Side-chain changes in a minibinder against a DUF6974 domain-containing protein

The target is a DUF6974 domain-containing protein from Alphaproteobacteria: MTTLIVNYTELRFTSEVEMTRYLSQTEEIWNEKVMAMLLESGLQRKTVTQIWNQSDQFKLGIVWEYESLDAFKTCQRIIAEEILPHAQRFGMVAKSFRGVPVLDWRGESGGLRRSNAPDKGIEESMDAEALDQQPD

The starting design is a 94-residue minibinder: SLSDEQIERIARLYRRFLRRIRRGEDLEEAIGKFGVALADALDEFDRDFFDYGSAFVEFVQRNQGSRLPELAEGGSDELEEELVEEFARLVREQ

A model of the two together, with the target as the first chain:
């Protein structure tokens, strides 16, 4: 399974109380129906982290992994329709960025994977000689 | 950043949202419809939805106890224009 788009979202809450309330309602907001729609549309993984090492800030970090650009766009529409109405109940703001994986290191079954770079075709099936000759 | 034309297009979408409020449509339903339209426009503009969606939601929250109920009671074209202009400035600042 190949991830083509990764979106990074930071949710910053006005207070710890607002963040705690959001987390307590997360399964009602991101319910089984909505999550099934997103997965069916090409969401591959959603990871929500509570950011703990920034004192006096109340933030969640969300990593979204999508199978394609089309999957990302379809899921954005679903989130806009199904989630945005609930978001107005919480004092929070979002910032997000998206990117294309260019390196993918995994500990369980493989080493470093490289994808096509915008300027160079690094993807040459990573044989030993090609790797030894490529600058990093 | 978004061009003047792109901002005007988003402002027109926001005006439709306000018109739904003036007609008495349920707030959450109107928000969802605006959200879909905004997501489609931002996709065309190659921008992320969450930044603009959260700004919109914050603006709704800011006016939910004041100008939005006033619009729902019939409102005025002047109030509608004021809100559209303020939202357009918020979008430009994103």
């Amino acid at each position: 399974m190949t991830t083509l788009i990764v979106n990074y979202t930071e949710l910053r809450f006005t207070s710890e109380v607002e963040m705690t309330r959001y987390l307590s309602q997360t399964e009602e907001i991101w319910n089984e129906k909505v999550m099934a729609m997103l997965l069916e549309s090409g969401l591959q993984r959603k990871t929500v982290t509570q950011i703990w090492n920034q004192s006096d800030q109340f933030k969640l970090g969300i990593v979204w992994e999508y199978e394609s650009l089309d999957a990302f766009k379809t899921c954005q529409r679903i989130i806009a329709e199904e989630i945005l109405p609930h978001a107005q109940r919480f004092g929070m703001v979002a910032k997000s960025f998206r990117g294309v994986p260019v390196l993918d290191w995994r500990g369980e079954s493989g080493g470093l994977r490289r994808s096509n770079a915008p300027d160079k075709g690094i993807e040459e099936s990573m044989d030993a000689e090609a790797l030894d000759q490529q600058p990093d | 950043s978004l061009s003047d034309e792109q901002i005007e297009r988003i402002a027109r979408l926001y005006r439709r949202f306000l018109r739904r409020i003036r007609r008495g449509e349920d707030l959450e339903e109107a928000i969802g419809k605006f959200g879909v339209a905004l997501a489609d426009a931002l996709d065309e503009f190659d921008r992320d939805f969450f930044d603009y969606g959260s700004a919109f939601v914050e603006f709704v929250q800011r006016n939910q106890g004041s100008r939005l109920p006033e619009l729902a009671e019939g409102g005025s074209d002047e109030l509608e224009e004021e809100l559209v202009e303020e939202f357009a400035r918020l979008v430009r600042e994103q």

The target site combines a helical stretch, carrying K73, R77, A80, E81, L84 and Q88, with strands carrying T9, W64 and V93 through R98. The binder meets it with helices 2 and 3 and their connecting loop. All structures and outcomes here are computed rather than measured, and real binding may differ. Every change is to the binder, and each trial builds on, and is compared with, the best design so far.

Problem 1. In G32A+V57N, G32 on helix 2 grazes target A80, E81 and P85, and V57 on helix 3 rests against target L84, A87 and Q88. Is the variant predicted to retain less affinity than the start?

Solution. No, it is predicted to hold more, and both changes are kept. A32 settles against target E81, while N57 keeps target A87 and Q88. The added methyl may fill a gap, though neither change is tested alone.

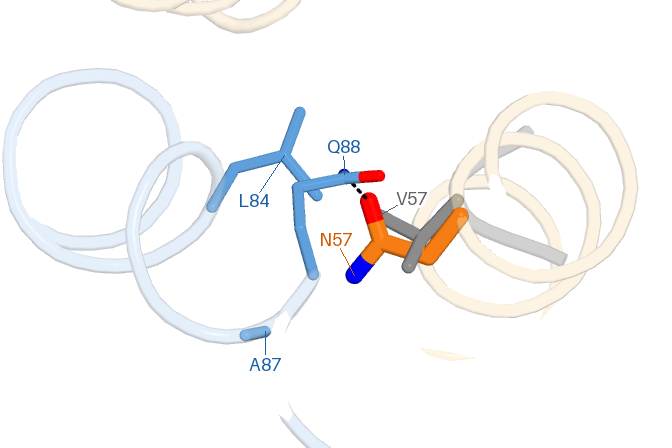
V57N, with the old side chain gray, the new one orange, and target L84, A87 and Q88 blue. In every panel, a dashed line is a polar contact in that particular model; a bond that most other predictions lack is treated as absent in the text.

Problem 2. In D40R+D46E+D48L+E58L, D40 on helix 2 pairs with target R77, and loop residues D46 and D48 with target R98. D48 also hydrogen-bonds to target N7, S96 and F97; E58 skims target V93. Does the variant gain or lose predicted affinity?

Solution. It loses predicted affinity heavily, and no reliable complex emerges. Placing arginine opposite target R77 and removing the polar group at binder position 48 are both plausible causes.

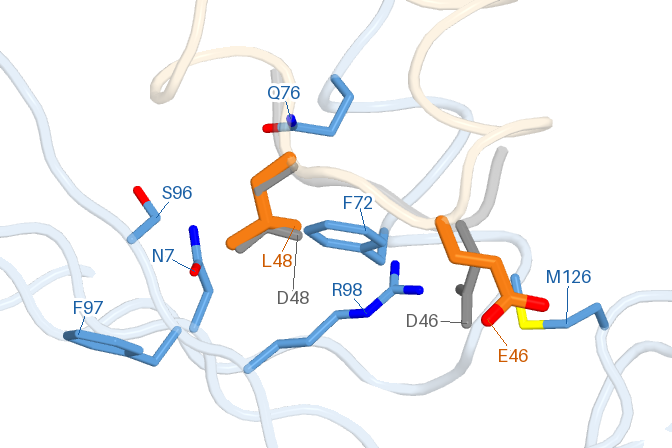
D48L and D46E near target N7, S96, F97 and R98.

Problem 3. In E28Q+V36E+D40Y+D48I, helix 2 residues E28, V36 and D40 touch target P85, E81 and R77 respectively, and D48 bonds to the target strands. How does predicted affinity change?

Solution. Predicted affinity falls sharply, leaving the binder's placement uncertain. Neither Y40 nor I48 can form a salt bridge, and E36 may repel target E81.

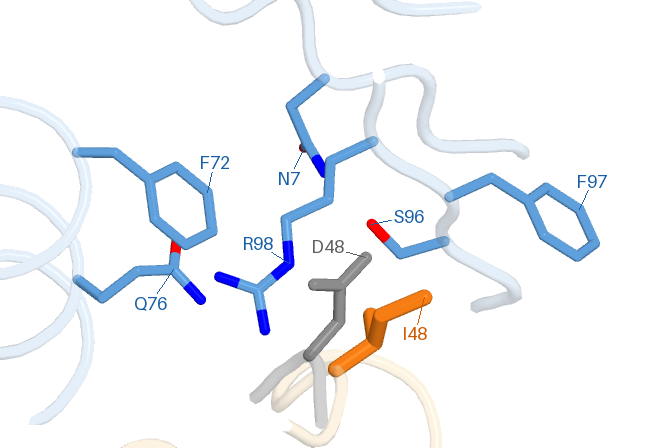
D48I, overlaid on the earlier pose, near target N7, S96 and R98.

Problem 4. In D51E+G53R, both on helix 3, D51 touches target K95 and bonds to the target's S96 backbone, while G53 brushes target L84. Is less affinity expected?

Solution. Yes, far less is expected. E51 loses that bond, R53 reaches target L84, P135 and D136, and binder F50 and S54 lose some strand contacts. The longer side chains may push helix 3 off the strand.

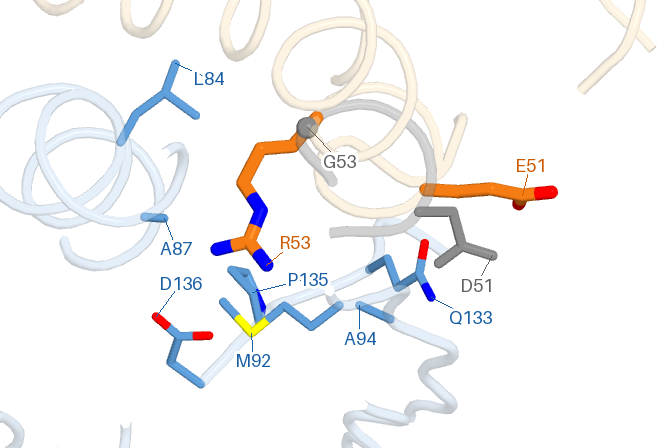
D51E and G53R near target L84, A94, P135 and D136.

Problem 5. In A32R+D43Y, both on helix 2, A32 touches target E81 and D43 forms a salt bridge with target K73. Is affinity predicted to be gained or lost?

Solution. A loss is predicted. R32 bonds to the backbone of target E81, and Y43 trades the salt bridge for packing against target L69, F72 and K73. These reasonable-looking contacts do not explain the loss.

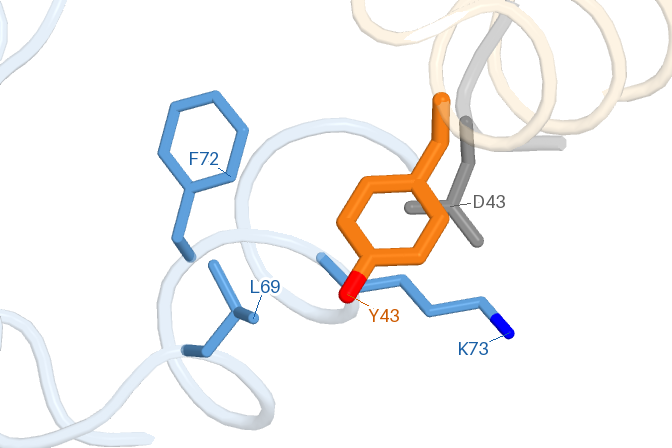
D43Y beside target L69, F72 and K73.

Problem 6. Y52I replaces a helix 3 tyrosine that has no lasting contact with the target. What happens to predicted affinity?

Solution. Predicted affinity falls. I52 makes no lasting contact either, so the interface offers no explanation. The tyrosine may support the binder's own fold.

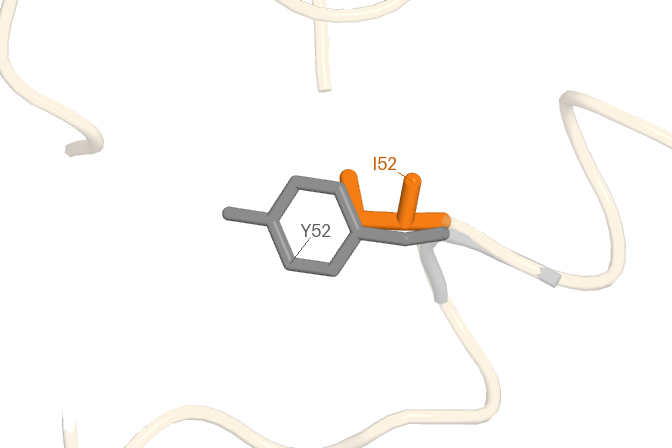
Y52I, with no target residue near enough to draw.

Problem 7. In A32N+F49W, A32 touches target E81, and F49 on helix 3 lies against target A80 and L84. Does the variant retain less predicted affinity?

Solution. Yes, it is predicted to retain far less, with no dependable binding geometry. Both replacements are larger, and either may overfill the space along the target helix.

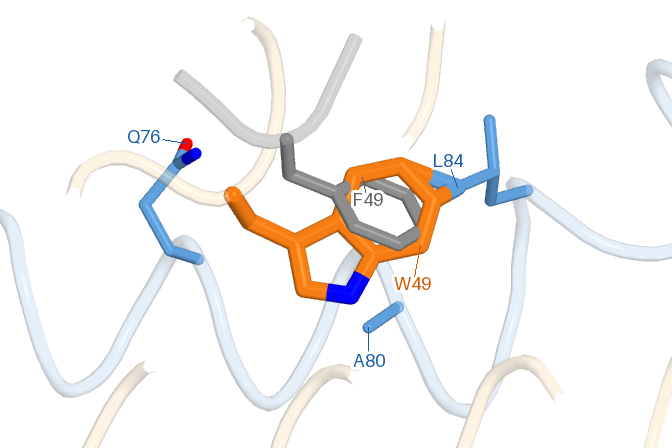
F49W near target Q76, A80 and L84.

Problem 8. In A32G+D51T+N57I+V60L, A32 touches target E81, D51 target K95 and S96, and N57 target A87 and Q88; V60 on helix 3 just reaches that glutamine. Does the variant gain or lose predicted affinity?

Solution. Neither; predicted affinity is about unchanged, and the changes are not kept. I57 adds target L84 and L60 meets target Q88, while G32 and T51 make only glancing contact and binder D48 loses its salt bridge. Gains and losses may cancel.

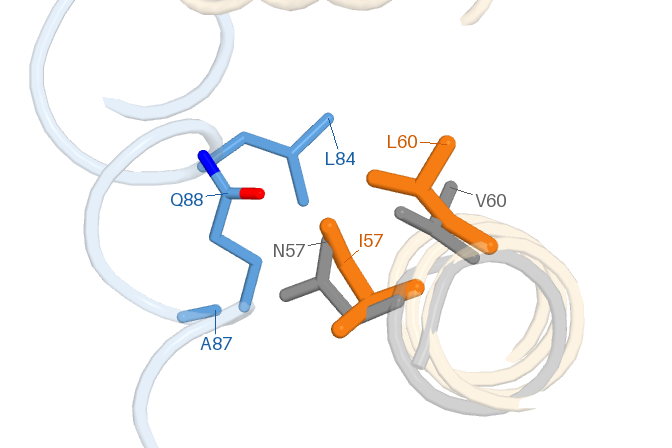
N57I and V60L beside target L84, A87 and Q88.

Problem 9. In E28R+I31Y+D51E+N57D, E28 touches target P85, I31 on helix 2 target L84 and P85, D51 target K95 and S96, and N57 target A87 and Q88. How does predicted affinity respond?

Solution. Predicted affinity drops steeply, and the binder cannot be placed reliably. A bulky Y31 or a charged D57 may suit this partly nonpolar patch poorly, but the causes cannot be separated.

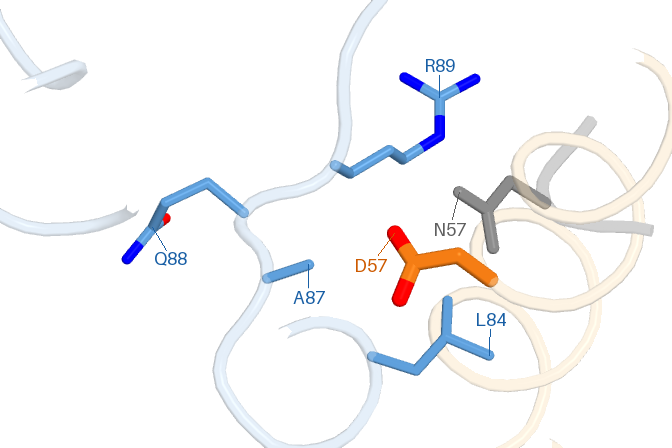
N57D near target L84, A87, Q88 and R89.

Problem 10. In F56I+V60H, both on helix 3, F56 leans on target L84 and V60 grazes target Q88. Is the variant expected to retain less affinity?

Solution. Yes, less is expected. I56 still touches target L84 and H60 hydrogen-bonds to target Q88, but binder F50 loses target S96. Isoleucine may cover the leucine less fully than a ring does, though histidine could also contribute.

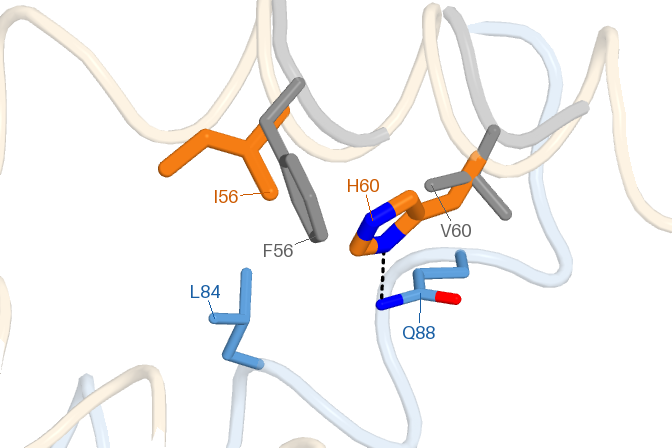
F56I and V60H beside target L84 and Q88.

Problem 11. I31W replaces the isoleucine nestled against target L84 and P85. Is a gain or a loss of affinity predicted?

Solution. A large loss is predicted, with no trustworthy arrangement of the chains. This single change suggests that the space accepts a compact hydrophobic side chain but is too tight for an indole.

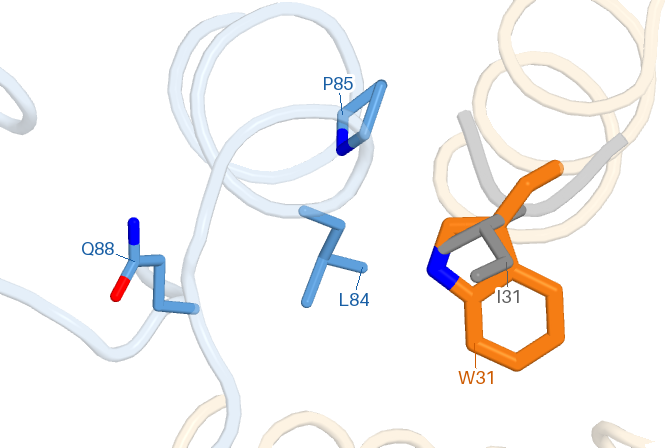
I31W near target L84, P85 and Q88.

Problem 12. In D40L+S54R, D40 pairs with target R77, while S54 on helix 3 touches target V93 and bonds to the backbone of target A94. What becomes of predicted affinity?

Solution. Predicted affinity falls a long way, and the complex is uncertain. Leucine cannot keep the salt bridge, and arginine is probably too large for serine's place beside the strand. Either could account for the result.

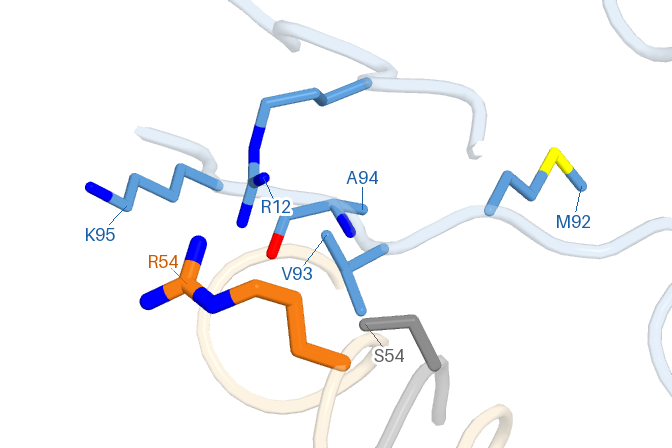
S54R, overlaid on the earlier pose, near target V93, A94 and K95.

Problem 13. D43F replaces the aspartate paired with target K73. Does the variant retain less predicted affinity?

Solution. No, it is predicted to hold more, and D43F is kept. F43 lies against target L69, F72 and K73, and binder R47 gains a backbone hydrogen bond to target R98. Covering this nonpolar patch appears worth more than the salt bridge. Y43 touches the same residues in trial 5, so that loss may stem from A32R or the tyrosine hydroxyl.

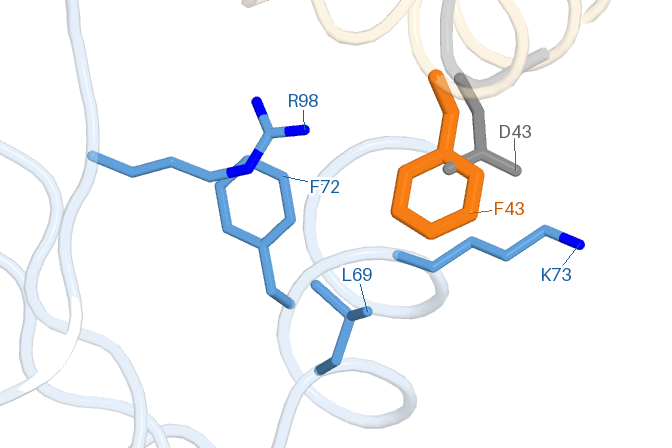
D43F near target L69, F72, K73 and R98.

Problem 14. D48Y replaces the loop aspartate that hydrogen-bonds to target N7, S96 and F97 and pairs with target R98. Does the variant gain or lose predicted affinity?

Solution. It loses a great deal of predicted affinity. Y48 touches target F72 instead, binder R47 loses its backbone bond, and binder F50 loses target W64 and S96. Despite new salt bridges elsewhere, the loop seems to need the small aspartate to stay seated.

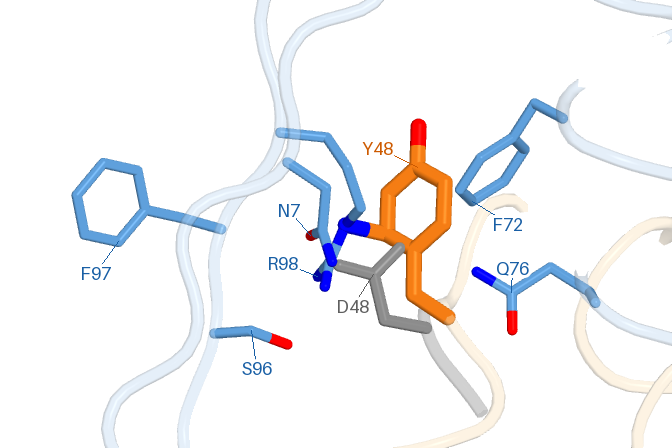
D48Y near target N7, F72, S96 and R98.

Problem 15. In A32S+G35A+F50Y+N57T, A32 touches target E81, G35 on helix 2 skims target A80 and L84, and N57 now meets target L84 and Q88. F50 on helix 3 sits among target T9, W64, I79 and S96. How does predicted affinity change?

Solution. Predicted affinity falls sharply. Y50 and T57 keep their partners, A35 packs more closely, and S32 bonds to the backbone of target E81. The contacts leave the loss unexplained; a buried hydroxyl on Y50 or crowding by A35 is possible.

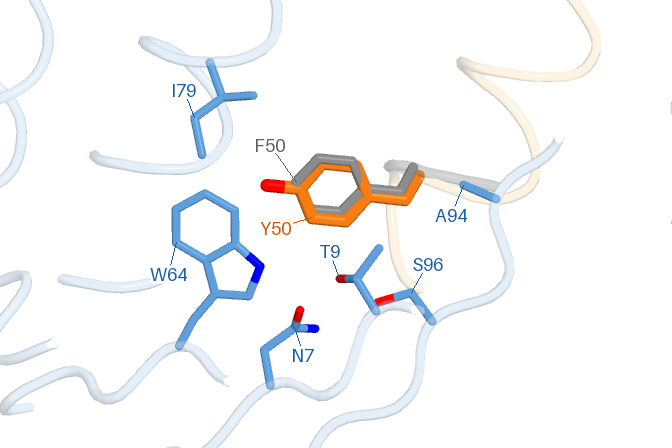
F50Y among target T9, W64, I79 and S96.

Problem 16. In Y14F+R47A+D51S+V60M, Y14 on helix 1 has no persistent target contact, and the backbone of loop residue R47 bonds to target R98. D51 bonds to target S96, and V60 brushes target Q88. Is less affinity expected?

Solution. No, more is expected, and all four changes are kept. A47 preserves the backbone bond, M60 rests against target Q88, S51 only grazes the strand, and F14 still lacks a steady partner. Binder F50 adds target A94, while binder D48 trades target N7 and F97 for the S96 backbone. Better packing may explain the gain, but no single change can be credited.

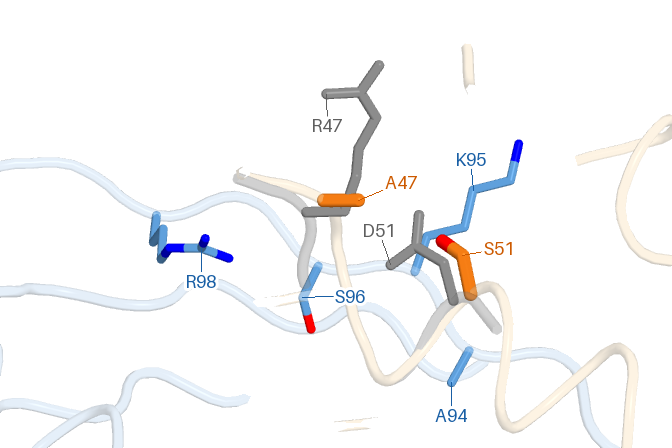
D51S and R47A near target A94, K95, S96 and R98.

Problem 17. In F43D+S51D, F43 covers target L69, F72 and K73, and S51 skims target A94 through S96. Is affinity predicted to be gained or lost?

Solution. A loss is predicted. D43 pairs with target K73, D51 bonds to target S96, and binder D48 pairs with target R98, but the L69 and F72 contacts vanish. As in trial 13, the ring's packing seems to outweigh polar bonds, though S51D may share responsibility.

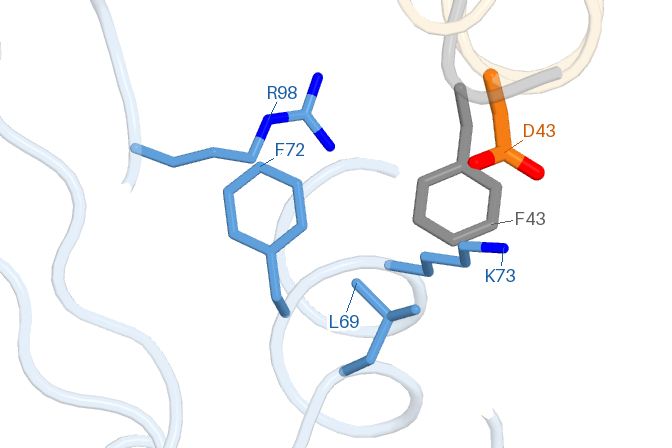
F43D near target L69, F72, K73 and R98.

Problem 18. In E28F+Q61N, E28 touches target P85 and hydrogen-bonds to target H86, while Q61 on helix 3 bonds to the backbone of target Q88 and F90. What happens to predicted affinity?

Solution. Predicted affinity falls. F28 keeps the packing without the hydrogen bond, and the shorter N61 scarcely reaches target Q88. Lost bonds at either position are a likely cause.

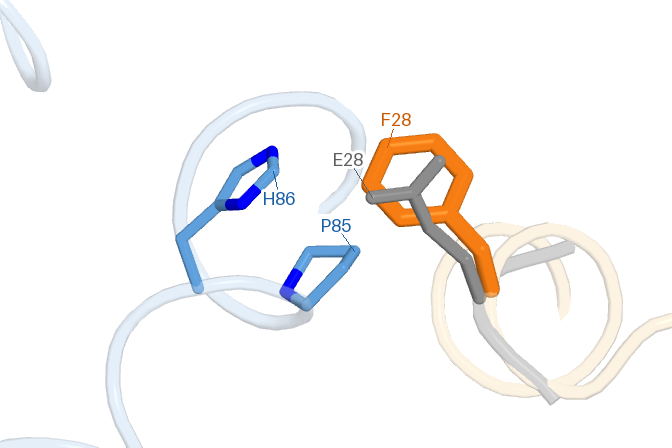
E28F beside target P85 and H86.

Problem 19. In D40L+D48E, D40 pairs with target R77 and D48 bonds to the backbone of target S96. Does the variant retain less predicted affinity?

Solution. Yes, it is predicted to retain far less, and no convincing complex forms. Leucine removes a charge partner for target R77, and glutamate may be too long for the loop's fit. Their separate effects are unknown.

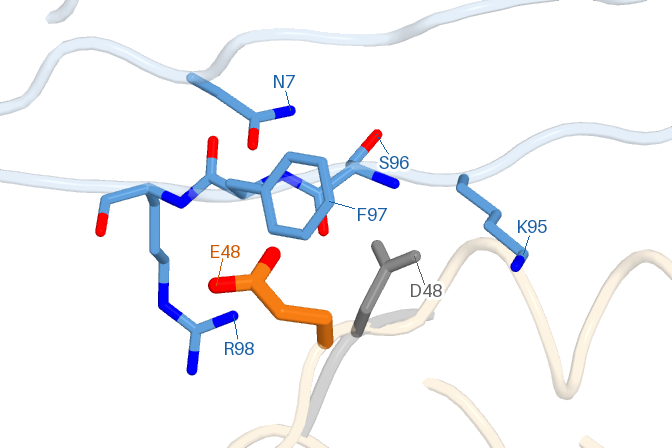
D48E, overlaid on the earlier pose, near target N7, S96 and R98.

The best design overall carries Y14F+G32A+D43F+R47A+D51S+V57N+V60M. Its interface is modelled with confidence, and it is predicted to bind far better than the start: SLSDEQIERIARLFRRFLRRIRRGEDLEEAIAKFGVALADALFEFDADFFSYGSAFNEFMQRNQGSRLPELAEGGSDELEEELVEEFARLVREQ

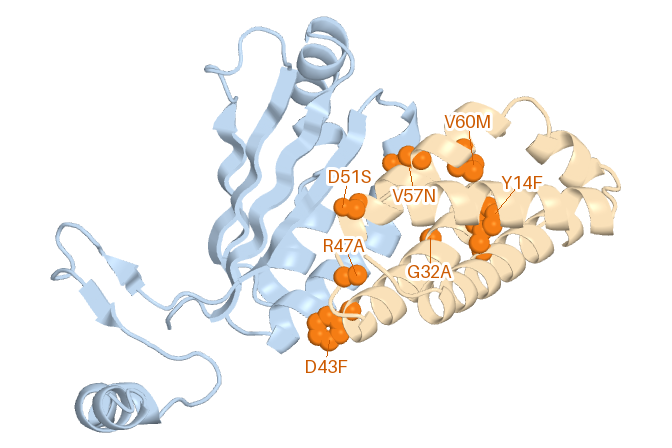
The final complex, with the target pale blue, the binder pale orange, and side chains that differ from the start as orange spheres.

The predictions favor a binder with closely fitted hydrophobic side chains. F43 covers target L69 and F72, the only improvement traced to a single change. F50 occupies the pocket at target T9, W64 and I79, F49 meets target Q76 and A80, and I31 and F56 cover target L84. Binder A32, S51, N57 and M60 belong to favorable combinations, though their individual worth is unresolved.

Around this packing, the predictions favor polar groups of suitable length: binder D48 beside target S96, D40 opposite target R77, E28 beside target H86, and S54 and Q61 bonding to the target backbone. Every variant replacing D40 or D48 fares far worse, although only D48 is changed alone.

They disfavor large rings at binder positions 31 and 48, and isoleucine in place of Y52 despite its lack of steady target contact. Evidence from combined changes also argues for keeping binder G35, G53 and S54 small and for leaving F49 and F50 as phenylalanine.